Student: How does a binder grip a surface rich in acidic side chains, with only modest nonpolar patches among them? That is the problem posed by this site on an N-acetyltransferase domain-containing protein.

The target sequence is: MNKPIIRPFTLEDSDAVVTIWKACGLVVSWNDPHKDIARKMEVNPDLFLVAEVDEHIVGTVIGGYEGHRGWINYLAVLPTFQKQSIGQALMQTVEEKLLAMGCPKINLQVRSSNTAVIQFYGHIGYHIDEVVSLGKRLIPDG

The starting design, a 70-residue minibinder, is: HKMTKKELIKEIEKEIKEKGLYVEYFPKRNVLYVFIKNEKGENDILIVDKSDKGTPEKLEEALEKLRGLQ

Modelled complex:
């Protein structure tokens, strides 16, 4: 297997990235992934990473840093390429970038039913926080 | 008999049509993203690179995967 190349997203990657998110079940009917990309490109766009194998995009991760905590969104790897090495390489790279910014801790959310993803994060050193997650929508979709 | 790249692409597109698979085509890159379900029942994408960068070996692999779908 050729080693993955981890690099920042560019706008020419958009169609492939959205297609990967659709295949991985990360796109819902009330969210527009192109708007999510546009918003991310205005805030630390070098934390938006893609994985390439044989010059094709096969995975993504989006890191964010709001000044207190780092955040992970849109971690996705196509199942054909789901070996722990690609997801781990994406996470290692985004963690290194967050650390270089002075980020002391990374948070993320996983649906409780997704035991495989929870185990993946546990394998690379993440722990369940004893908190509840609360959300409030400020801008209605649609 | 080894198939040419052109013959491989033709057979791949035939398999896609016969199986009714959903495809997204990216004309600038000249690549097909073919939506499939793998052996574990997971949603996946088979990448078919029709550009000059696509190799016969990768196209042969893609055709073999398509023919193995049920």
């Amino acid at each position: 297997m050729n080693k993955p190349i981890i690099r920042p997203f560019t706008l020419e990657d958009s169609d492939a990235v959205v297609t990967i998110w659709k295949a991985c079940g990360l796109v819902v009917s009330w969210n527009d992934p192109h708007k999510d990309i546009a918003r991310k490109m205005e805030v630390n766009p070098d934390l938006f990473l893609v994985a390439e194998v044989d010059e094709h995009i096969v995975g993504t991760v989006i890191g964010g840093y709001e000044g207190h905590r780092g955040w992970i969104n849109y971690l996705a790897v196509l199942p054909t390429f789901q070996k722990q090495s690609i997801g781990q390489a994406l996470m290692q790279t985004v963690e290194e970038k967050l650390l270089a910014m002075g980020c002391p801790k990374i948070n993320l959310q996983v649906r409780s039913s997704n035991t495989a993803v929870i185990q993946f994060y546990g394998h690379i050193g993440y722990h369940i926080d004893e908190v509840v997650s609360l959300g409030k929508r400020l801008i209605p979709d649609g | 008999h080894k198939m040419t790249k052109k013959e491989l692409i033709k057979e791949i597109e035939k398999e896609i049509k016969e199986k009714g698979l959903y495809v997204e085509y990216f004309p600038k890159r000249n690549v097909l993203y073919v939506f499939i379900k793998n052996e574990k029942g997971e949603n996946d994408i088979l990448i078919v690179d029709k550009s000059d960068k696509g190799t016969p070996e990768k196209l042969e692999e893609a055709l073999e995967k398509l023919r193995g779908l049920q």

Tutor: The design lays three strands against the target's helices and a neighbouring strand. Every structure and binding outcome here is computed, and none is measured. Each variant is compared with the parent sequence, the best design so far, and residues are the binder's unless I call them the target's.

Student: On strand 2, Tyr33 and Phe35 rest against target Thr19, with Phe35 also covering target Ala23. Lys65 in helix 2 grazes target Thr80. Does Tyr33Leu/Phe35Met/Lys65His bring about stronger binding?

Tutor: No, predicted binding weakens greatly, and no reliable bound arrangement emerges. Losing both rings may remove useful surface, but the substitutions cannot be judged separately.

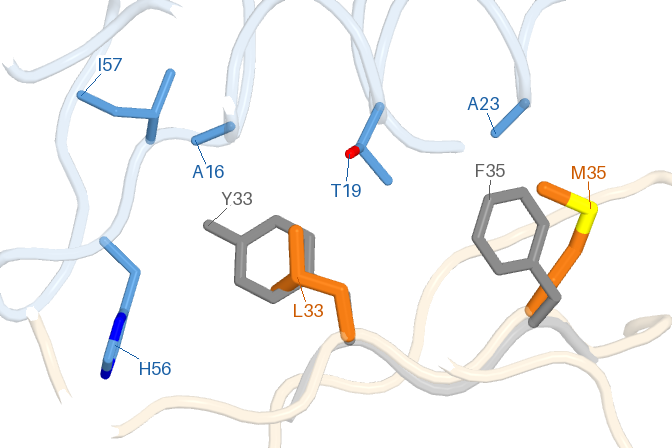
Tyr33Leu/Phe35Met near target Thr19, Ala23 and His56, with old side chains gray, new ones orange and target residues blue. These views use one predicted model apiece and draw its polar contacts as dashes; some don't hold up in repeat predictions, and the text doesn't count them.

Student: Glu42 on strand 3 just brushes target Pro79. After Glu42Gln, how well does the binder bind?

Tutor: About as well as before, by prediction. Glutamine sits more fully against target Pro79, but the charge here seems to matter little. The parent sequence stays.

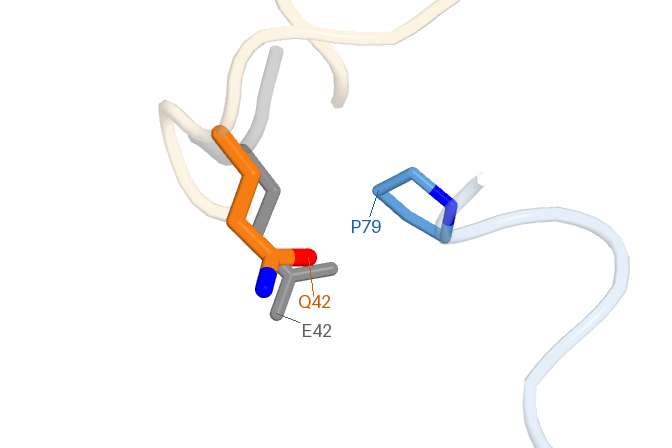
Glu42Gln beside target Pro79.

Student: On strand 3, Asn43 skims target Ala23 and Pro79, and Ile45 nestles among target Thr19, Ala23 and Leu78. Lys65 grazes target Thr80. Should I expect Asn43Asp/Ile45Phe/Lys65Ile to leave binding intact, or change it?

Tutor: Expect a large change for the worse, with no dependable placement. Phenylalanine may be too bulky for that niche, though the other substitutions could contribute.

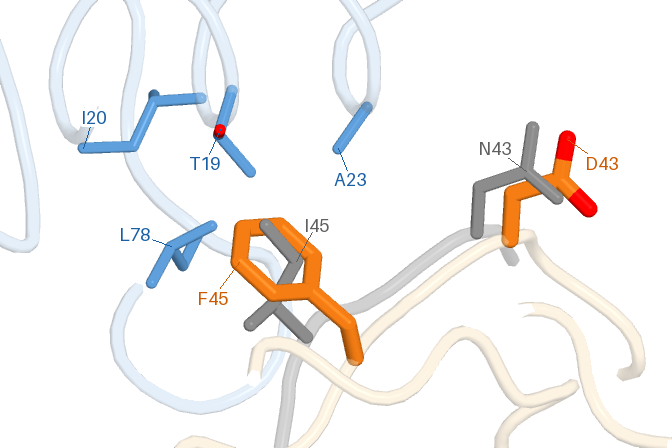
Asn43Asp/Ile45Phe with target Thr19, Ile20, Ala23 and Leu78.

Student: Asp49 on strand 3 lies against target His56 and hydrogen-bonds to it. Can you tell me whether Asp49Gly damages the interface?

Tutor: Yes, predicted binding suffers, and the binder's position becomes uncertain. Glycine cannot supply that side-chain hydrogen bond and may also loosen the strand.

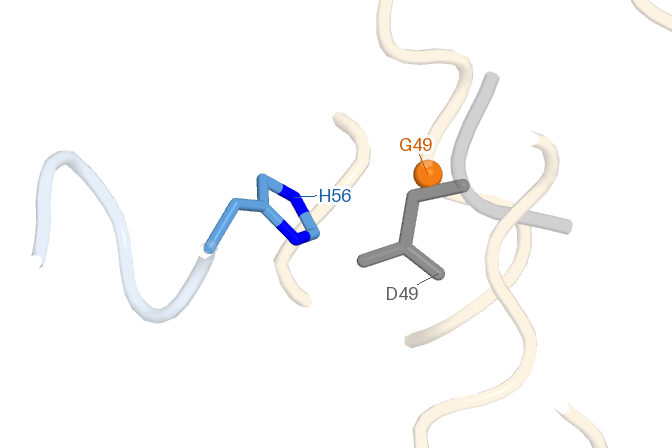
Asp49Gly beside target His56.

Student: Glu42 brushes target Pro79, Ile47 on strand 3 leans on target His56, and Pro56 in helix 2 has no lasting contact. Does Glu42Arg/Ile47Met/Pro56Asn strengthen binding?

Tutor: No, modelled binding falls sharply, leaving no convincing complex. Flexible methionine might support the histidine less well than branched isoleucine, or replacing proline might disturb the fold.

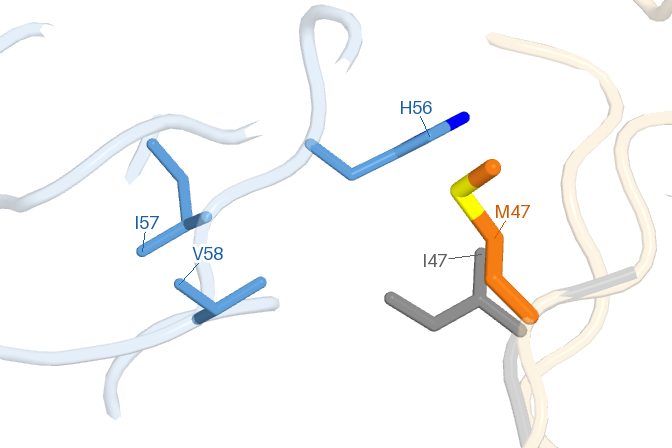
Ile47Met overlaid on the parent's pose, with target His56, Ile57 and Val58.

Student: Asp44 on strand 3 meets target Pro79 and Thr80, hydrogen-bonding to that threonine's side chain and backbone. How does the binder fare after Asp44Glu?

Tutor: Far less well, the prediction suggests, with no settled docking. The charge is unchanged, so the extra methylene probably carries the carboxylate past its partners.

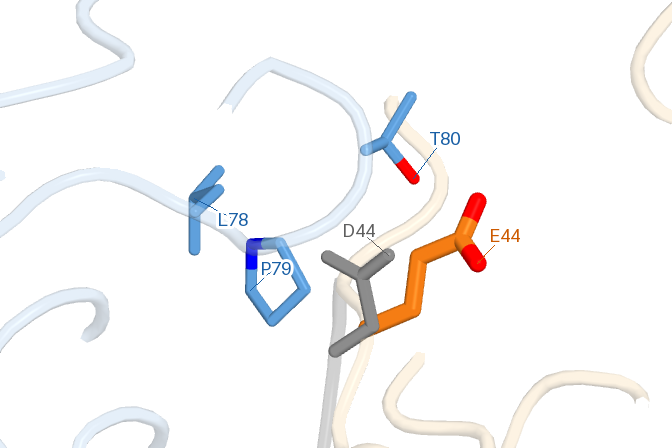
Asp44Glu overlaid on the parent's pose, with target Leu78, Pro79 and Thr80.

Student: Lys6 in helix 1 has no regular partner on the target. Glu24 on strand 1 hydrogen-bonds to target Thr19 and forms a salt bridge with target Lys22, while Phe35 covers target Thr19 and Ala23. Should Lys6Glu/Glu24Gly/Phe35Asn preserve binding or change it?

Tutor: It changes predicted binding for the better, and this becomes the parent sequence. The Gly24 backbone hydrogen-bonds to target Thr19, Asn35 bonds to that threonine's backbone, and Glu6 remains uninvolved. The binder shifts, bringing Tyr22 onto target Thr19 and Lys22 and moving Phe26 from target Asp15 and Thr19 to target Ile57. Asp44 loses its bond to the target backbone. Smaller side chains may let the sheet settle differently against the helix, though no single substitution earns the credit.

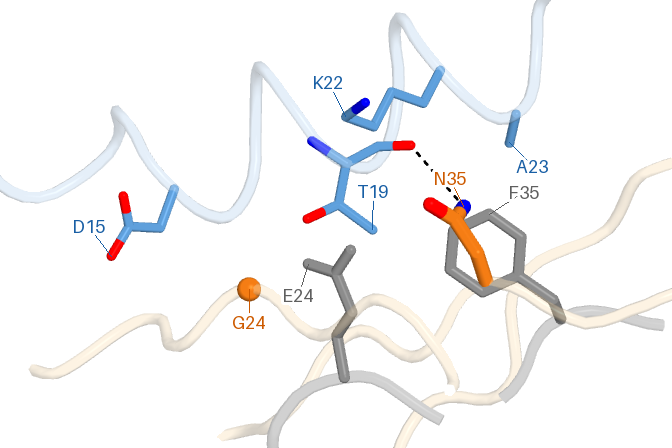
Glu24Gly/Phe35Asn with target Asp15, Thr19, Lys22 and Ala23.

Student: Glu18 in helix 1 makes no consistent contact with the target. Does Glu18Lys harm the interface?

Tutor: Yes, computed binding suffers badly, and the binder has no trustworthy placement. The contacts do not explain this.

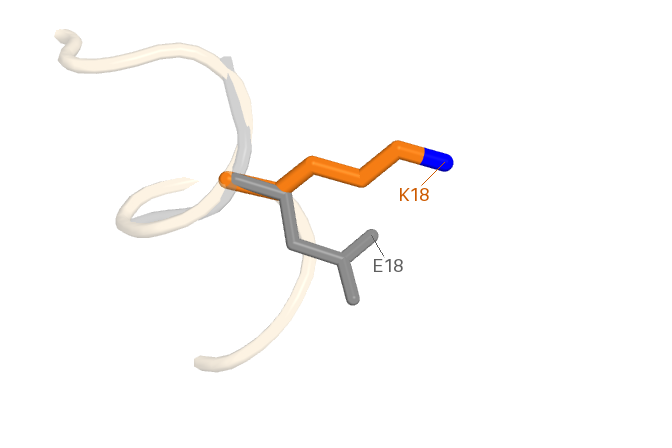
Glu18Lys overlaid on the parent's pose, with no target residue close enough to draw.

Student: Tyr22, in a loop, now lies across target Thr19 and Lys22. Does Tyr22Leu give stronger binding than the parent sequence?

Tutor: No, predicted binding is much weaker, without a well-defined complex. Leucine is nonpolar, but it probably cannot replace the ring's broad, flat face.

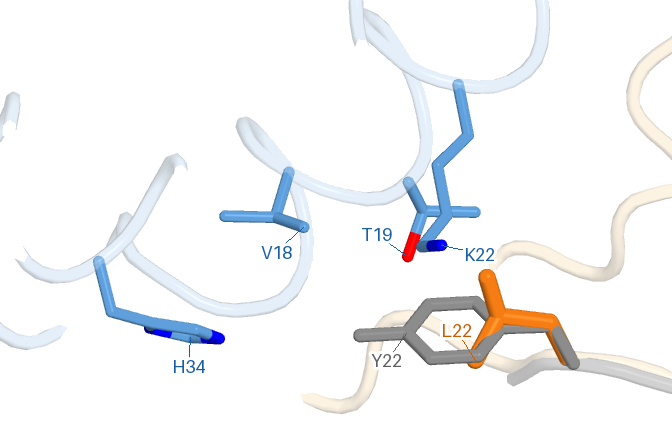
Tyr22Leu overlaid on the parent's pose, with target Val18, Thr19, Lys22 and His34.

Student: Phe26 on strand 1 touches target Ile57. In the following loop, Pro27 meets target Glu12 and Arg29 forms a salt bridge with target Glu55. After Phe26Val/Pro27Arg/Arg29Lys, how good is binding?

Tutor: It is predicted to be far poorer, and no clear binding mode remains. Valine may fall short of target Ile57, and losing proline may slacken the loop, but these effects are not separated.

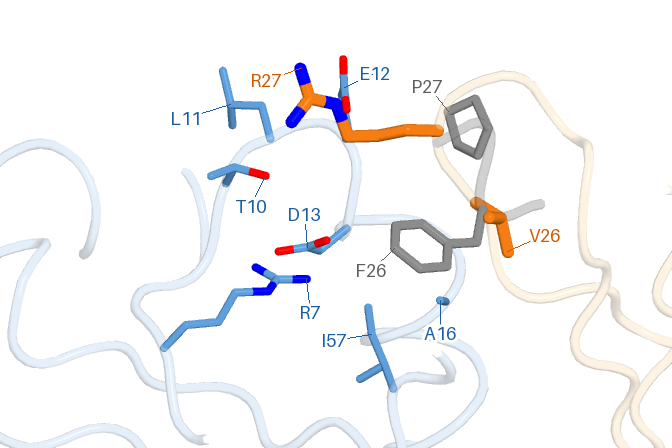
Phe26Val/Pro27Arg overlaid on the parent's pose, with target residues including Glu12, Ala16 and Ile57.

Student: Back at Tyr22, against target Thr19 and Lys22, should I expect Tyr22Arg to leave binding intact or alter it?

Tutor: Expect it to become much worse, with the docking unresolved. Arginine could repel target Lys22, but since neutral leucine also fails, losing tyrosine's shape is the likelier shared cause.

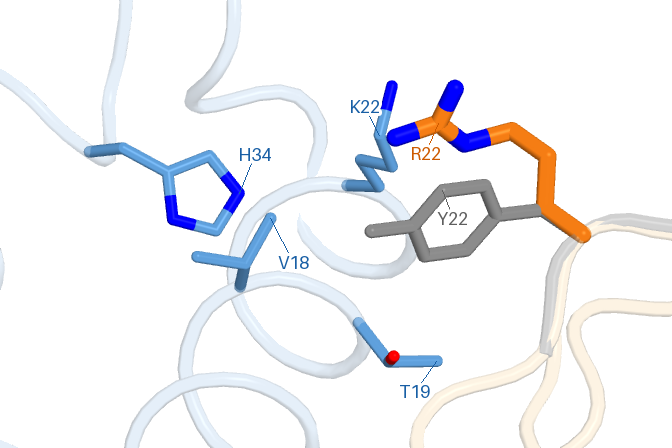
Tyr22Arg overlaid on the parent's pose, with target Val18, Thr19, Lys22 and His34.

Student: Ile47 leans on target His56. Can you say whether Ile47Thr damages the interface?

Tutor: Yes, modelled binding suffers. The binder docks differently, with Thr47 against target Thr115 and Gln119 and hydrogen-bonded to the latter. A smaller, more polar side chain may hold the original site less well.

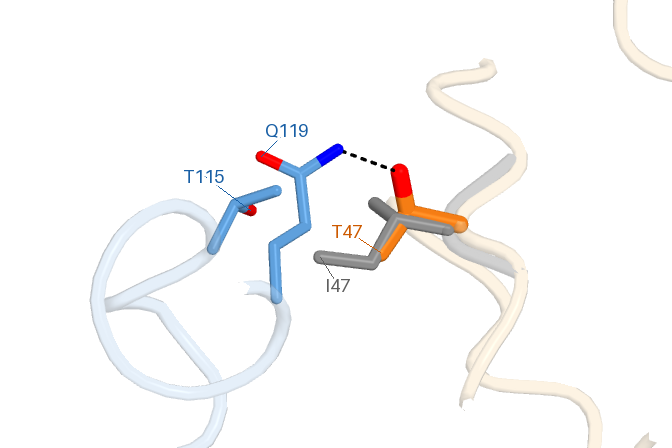
Ile47Thr with target Thr115 and Gln119, the parent binder overlaid on the new pose.

Student: On strand 1, Val23 grazes target Thr19, to which Gly24 and, from strand 2, Asn35 hydrogen-bond. Does Val23Glu/Gly24Glu/Asn35Phe make binding stronger?

Tutor: No, predicted binding weakens. Glu24 and Phe35 recover their original contacts, while Glu23 finds no steady partner. The binder shifts, Tyr22 loses its packing, Phe26 leaves target Ile57 for target Asp15 and Ala16, and Lys40 approaches the like charge of target Lys83. This supports the idea that positions 24 and 35 together set how the sheet sits.

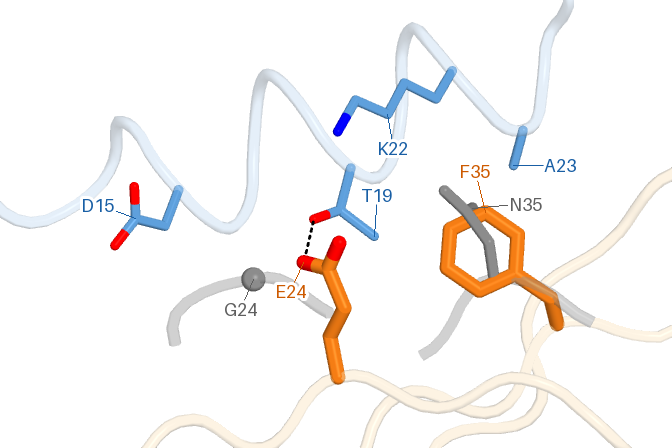
Gly24Glu/Asn35Phe with target Asp15, Thr19, Lys22 and Ala23.

Student: Ile45 sits among target Thr19, Ala23 and Leu78. After Ile45Val, how well does the binder bind?

Tutor: Better, by prediction, so this becomes the parent sequence. Val45 keeps target Leu78, Asn35 gains packing against target Thr19 and Lys22, and Asp49 does so against target His56. The Gly24 hydrogen bond goes, as does the contact of Tyr33 with target Ile20. Trimming one carbon while keeping a branched, strand-friendly side chain may let the neighbours fit more closely.

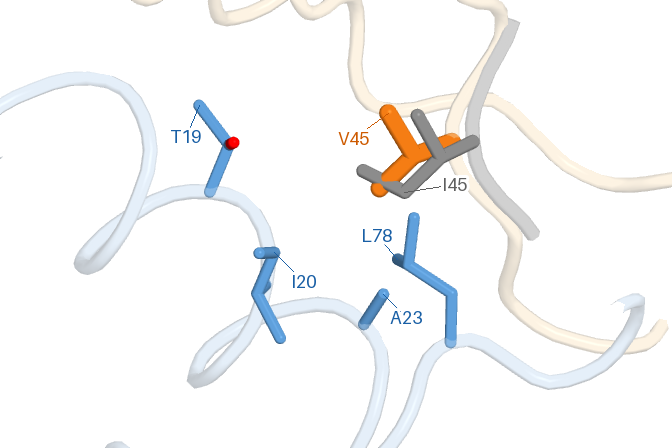
Ile45Val with target Thr19, Ile20, Ala23 and Leu78.

Student: Tyr25 on strand 1 only skims target Glu12, Asp15 and Ala16. Should Tyr25Lys leave binding as it is, or change it?

Tutor: The computed change is for the worse. Lys25 merely brushes target Asp15, and although Arg29 gains a salt bridge with target Glu52, Asn35 slips off target Lys22. Tyrosine may help by steadying the strand, but the contacts leave the cause unclear.

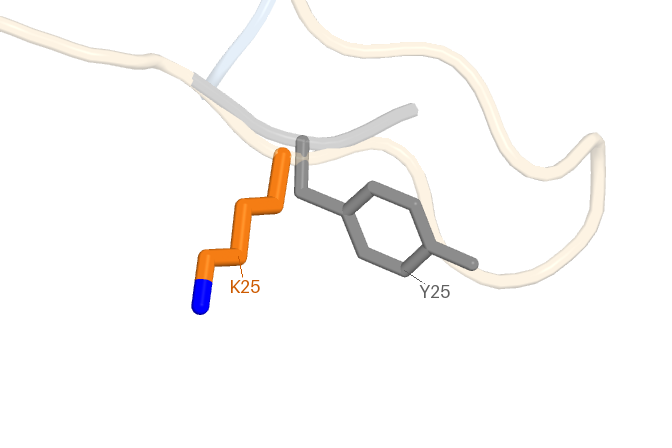
Tyr25Lys, with no target residue close enough to draw.

Student: Asn35 hydrogen-bonds to the backbone of target Thr19 and presses against that residue and target Lys22. Does Asn35Gln hurt the interface?

Tutor: Yes, predicted binding declines. Gln35 makes only glancing contact with target Thr19, Lys22 and Ala23, and the return of the Gly24 hydrogen bond does not compensate. The longer side chain probably puts the amide out of position.

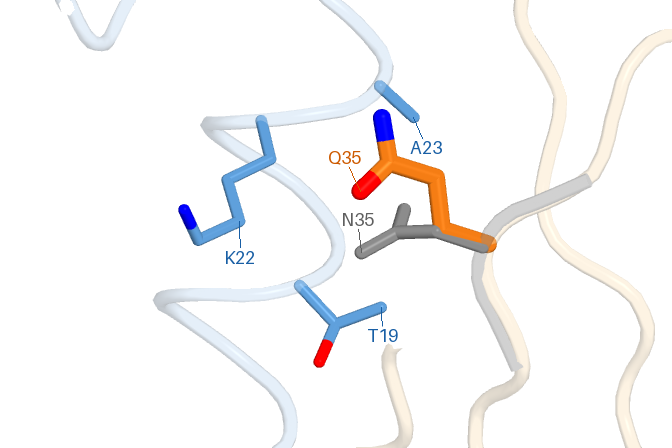
Asn35Gln with target Thr19, Lys22 and Ala23.

Student: The loop residues Arg29 and Lys53 both form salt bridges with target Glu55, and Asn35 holds target Thr19 and Lys22. Does Arg29Asp/Asn35Phe/Lys53Ser bring stronger binding?

Tutor: No, modelled binding drops steeply, with no credible bound arrangement. Removing both positive charges and adding a carboxylate beside an acidic loop is plausibly costly, and phenylalanine cannot make asparagine's hydrogen bond. Any of these could contribute.

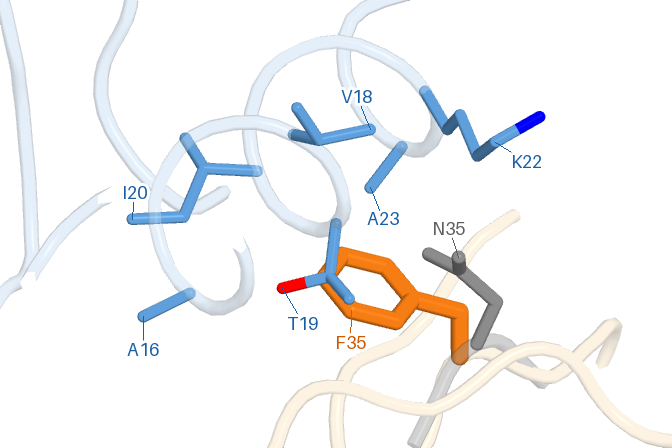
Asn35Phe overlaid on the parent's pose, with target residues including Thr19, Lys22 and Ala23.

Student: Val31 on strand 2 rests on target His56. How well does the binder bind after Val31Ala?

Tutor: Far better, according to the prediction, and the substitution is kept. Ala31 hardly reaches target His56, but Phe26 gains target Ala16, and Lys28 forms a salt bridge with target Glu52 and lies against target Glu55. Less bulk here probably lets the adjoining loop approach the acidic patch.

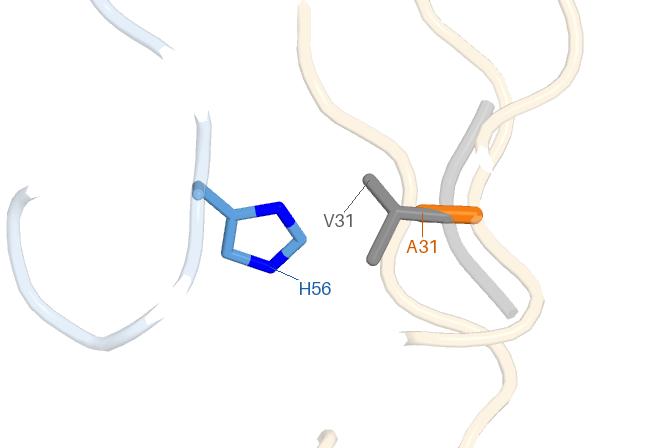
Val31Ala beside target His56.

Student: Which design comes out best overall?

Tutor: The one carrying Lys6Glu/Glu24Gly/Val31Ala/Phe35Asn/Ile45Val, which is predicted to bind far better than the start, with a confidently modelled interface.

Its sequence is: HKMTKEELIKEIEKEIKEKGLYVGYFPKRNALYVNIKNEKGENDVLIVDKSDKGTPEKLEEALEKLRGLQ

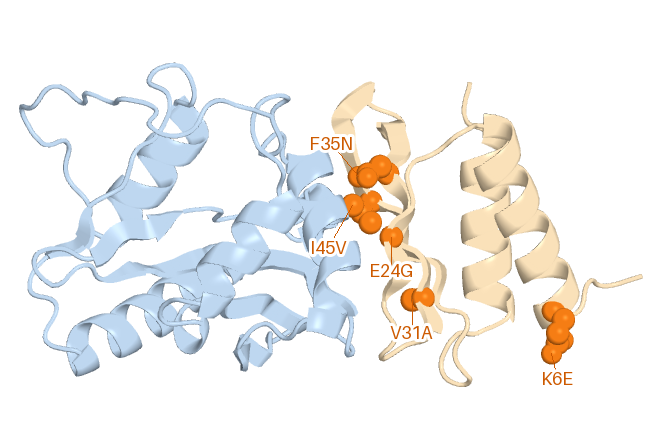
The whole final complex, with the target pale blue, the binder pale orange and side chains that differ from the start as orange spheres.

Student: So what does this target want from a binder?

Tutor: The predictions favor a sheet that combines compact side chains with well-placed rings. Along the target helix bearing Thr19, they favor tyrosine at binder position 22 and the short amide of Asn35, accompanied by Gly24. Phe26 and Tyr33 span target Ala16 and Ile57, though neither is tested alone. Around target His56, they favor small Ala31, nonpolar Ile47 and hydrogen-bonding Asp49. Near target Leu78 and Pro79, they favor Val45 and the short acid Asp44. Lys28, Arg29 and Lys53 supply positive charge toward target Glu52, Asp54 and Glu55.

They disfavor lengthening the side chains at 35 or 44, adding bulk at 31 or 45, replacing Tyr22, cutting back 47 or 49, and probably making the basic loops acidic. Even Glu18 and Tyr25, with little or no target contact, are predicted to tolerate lysine poorly.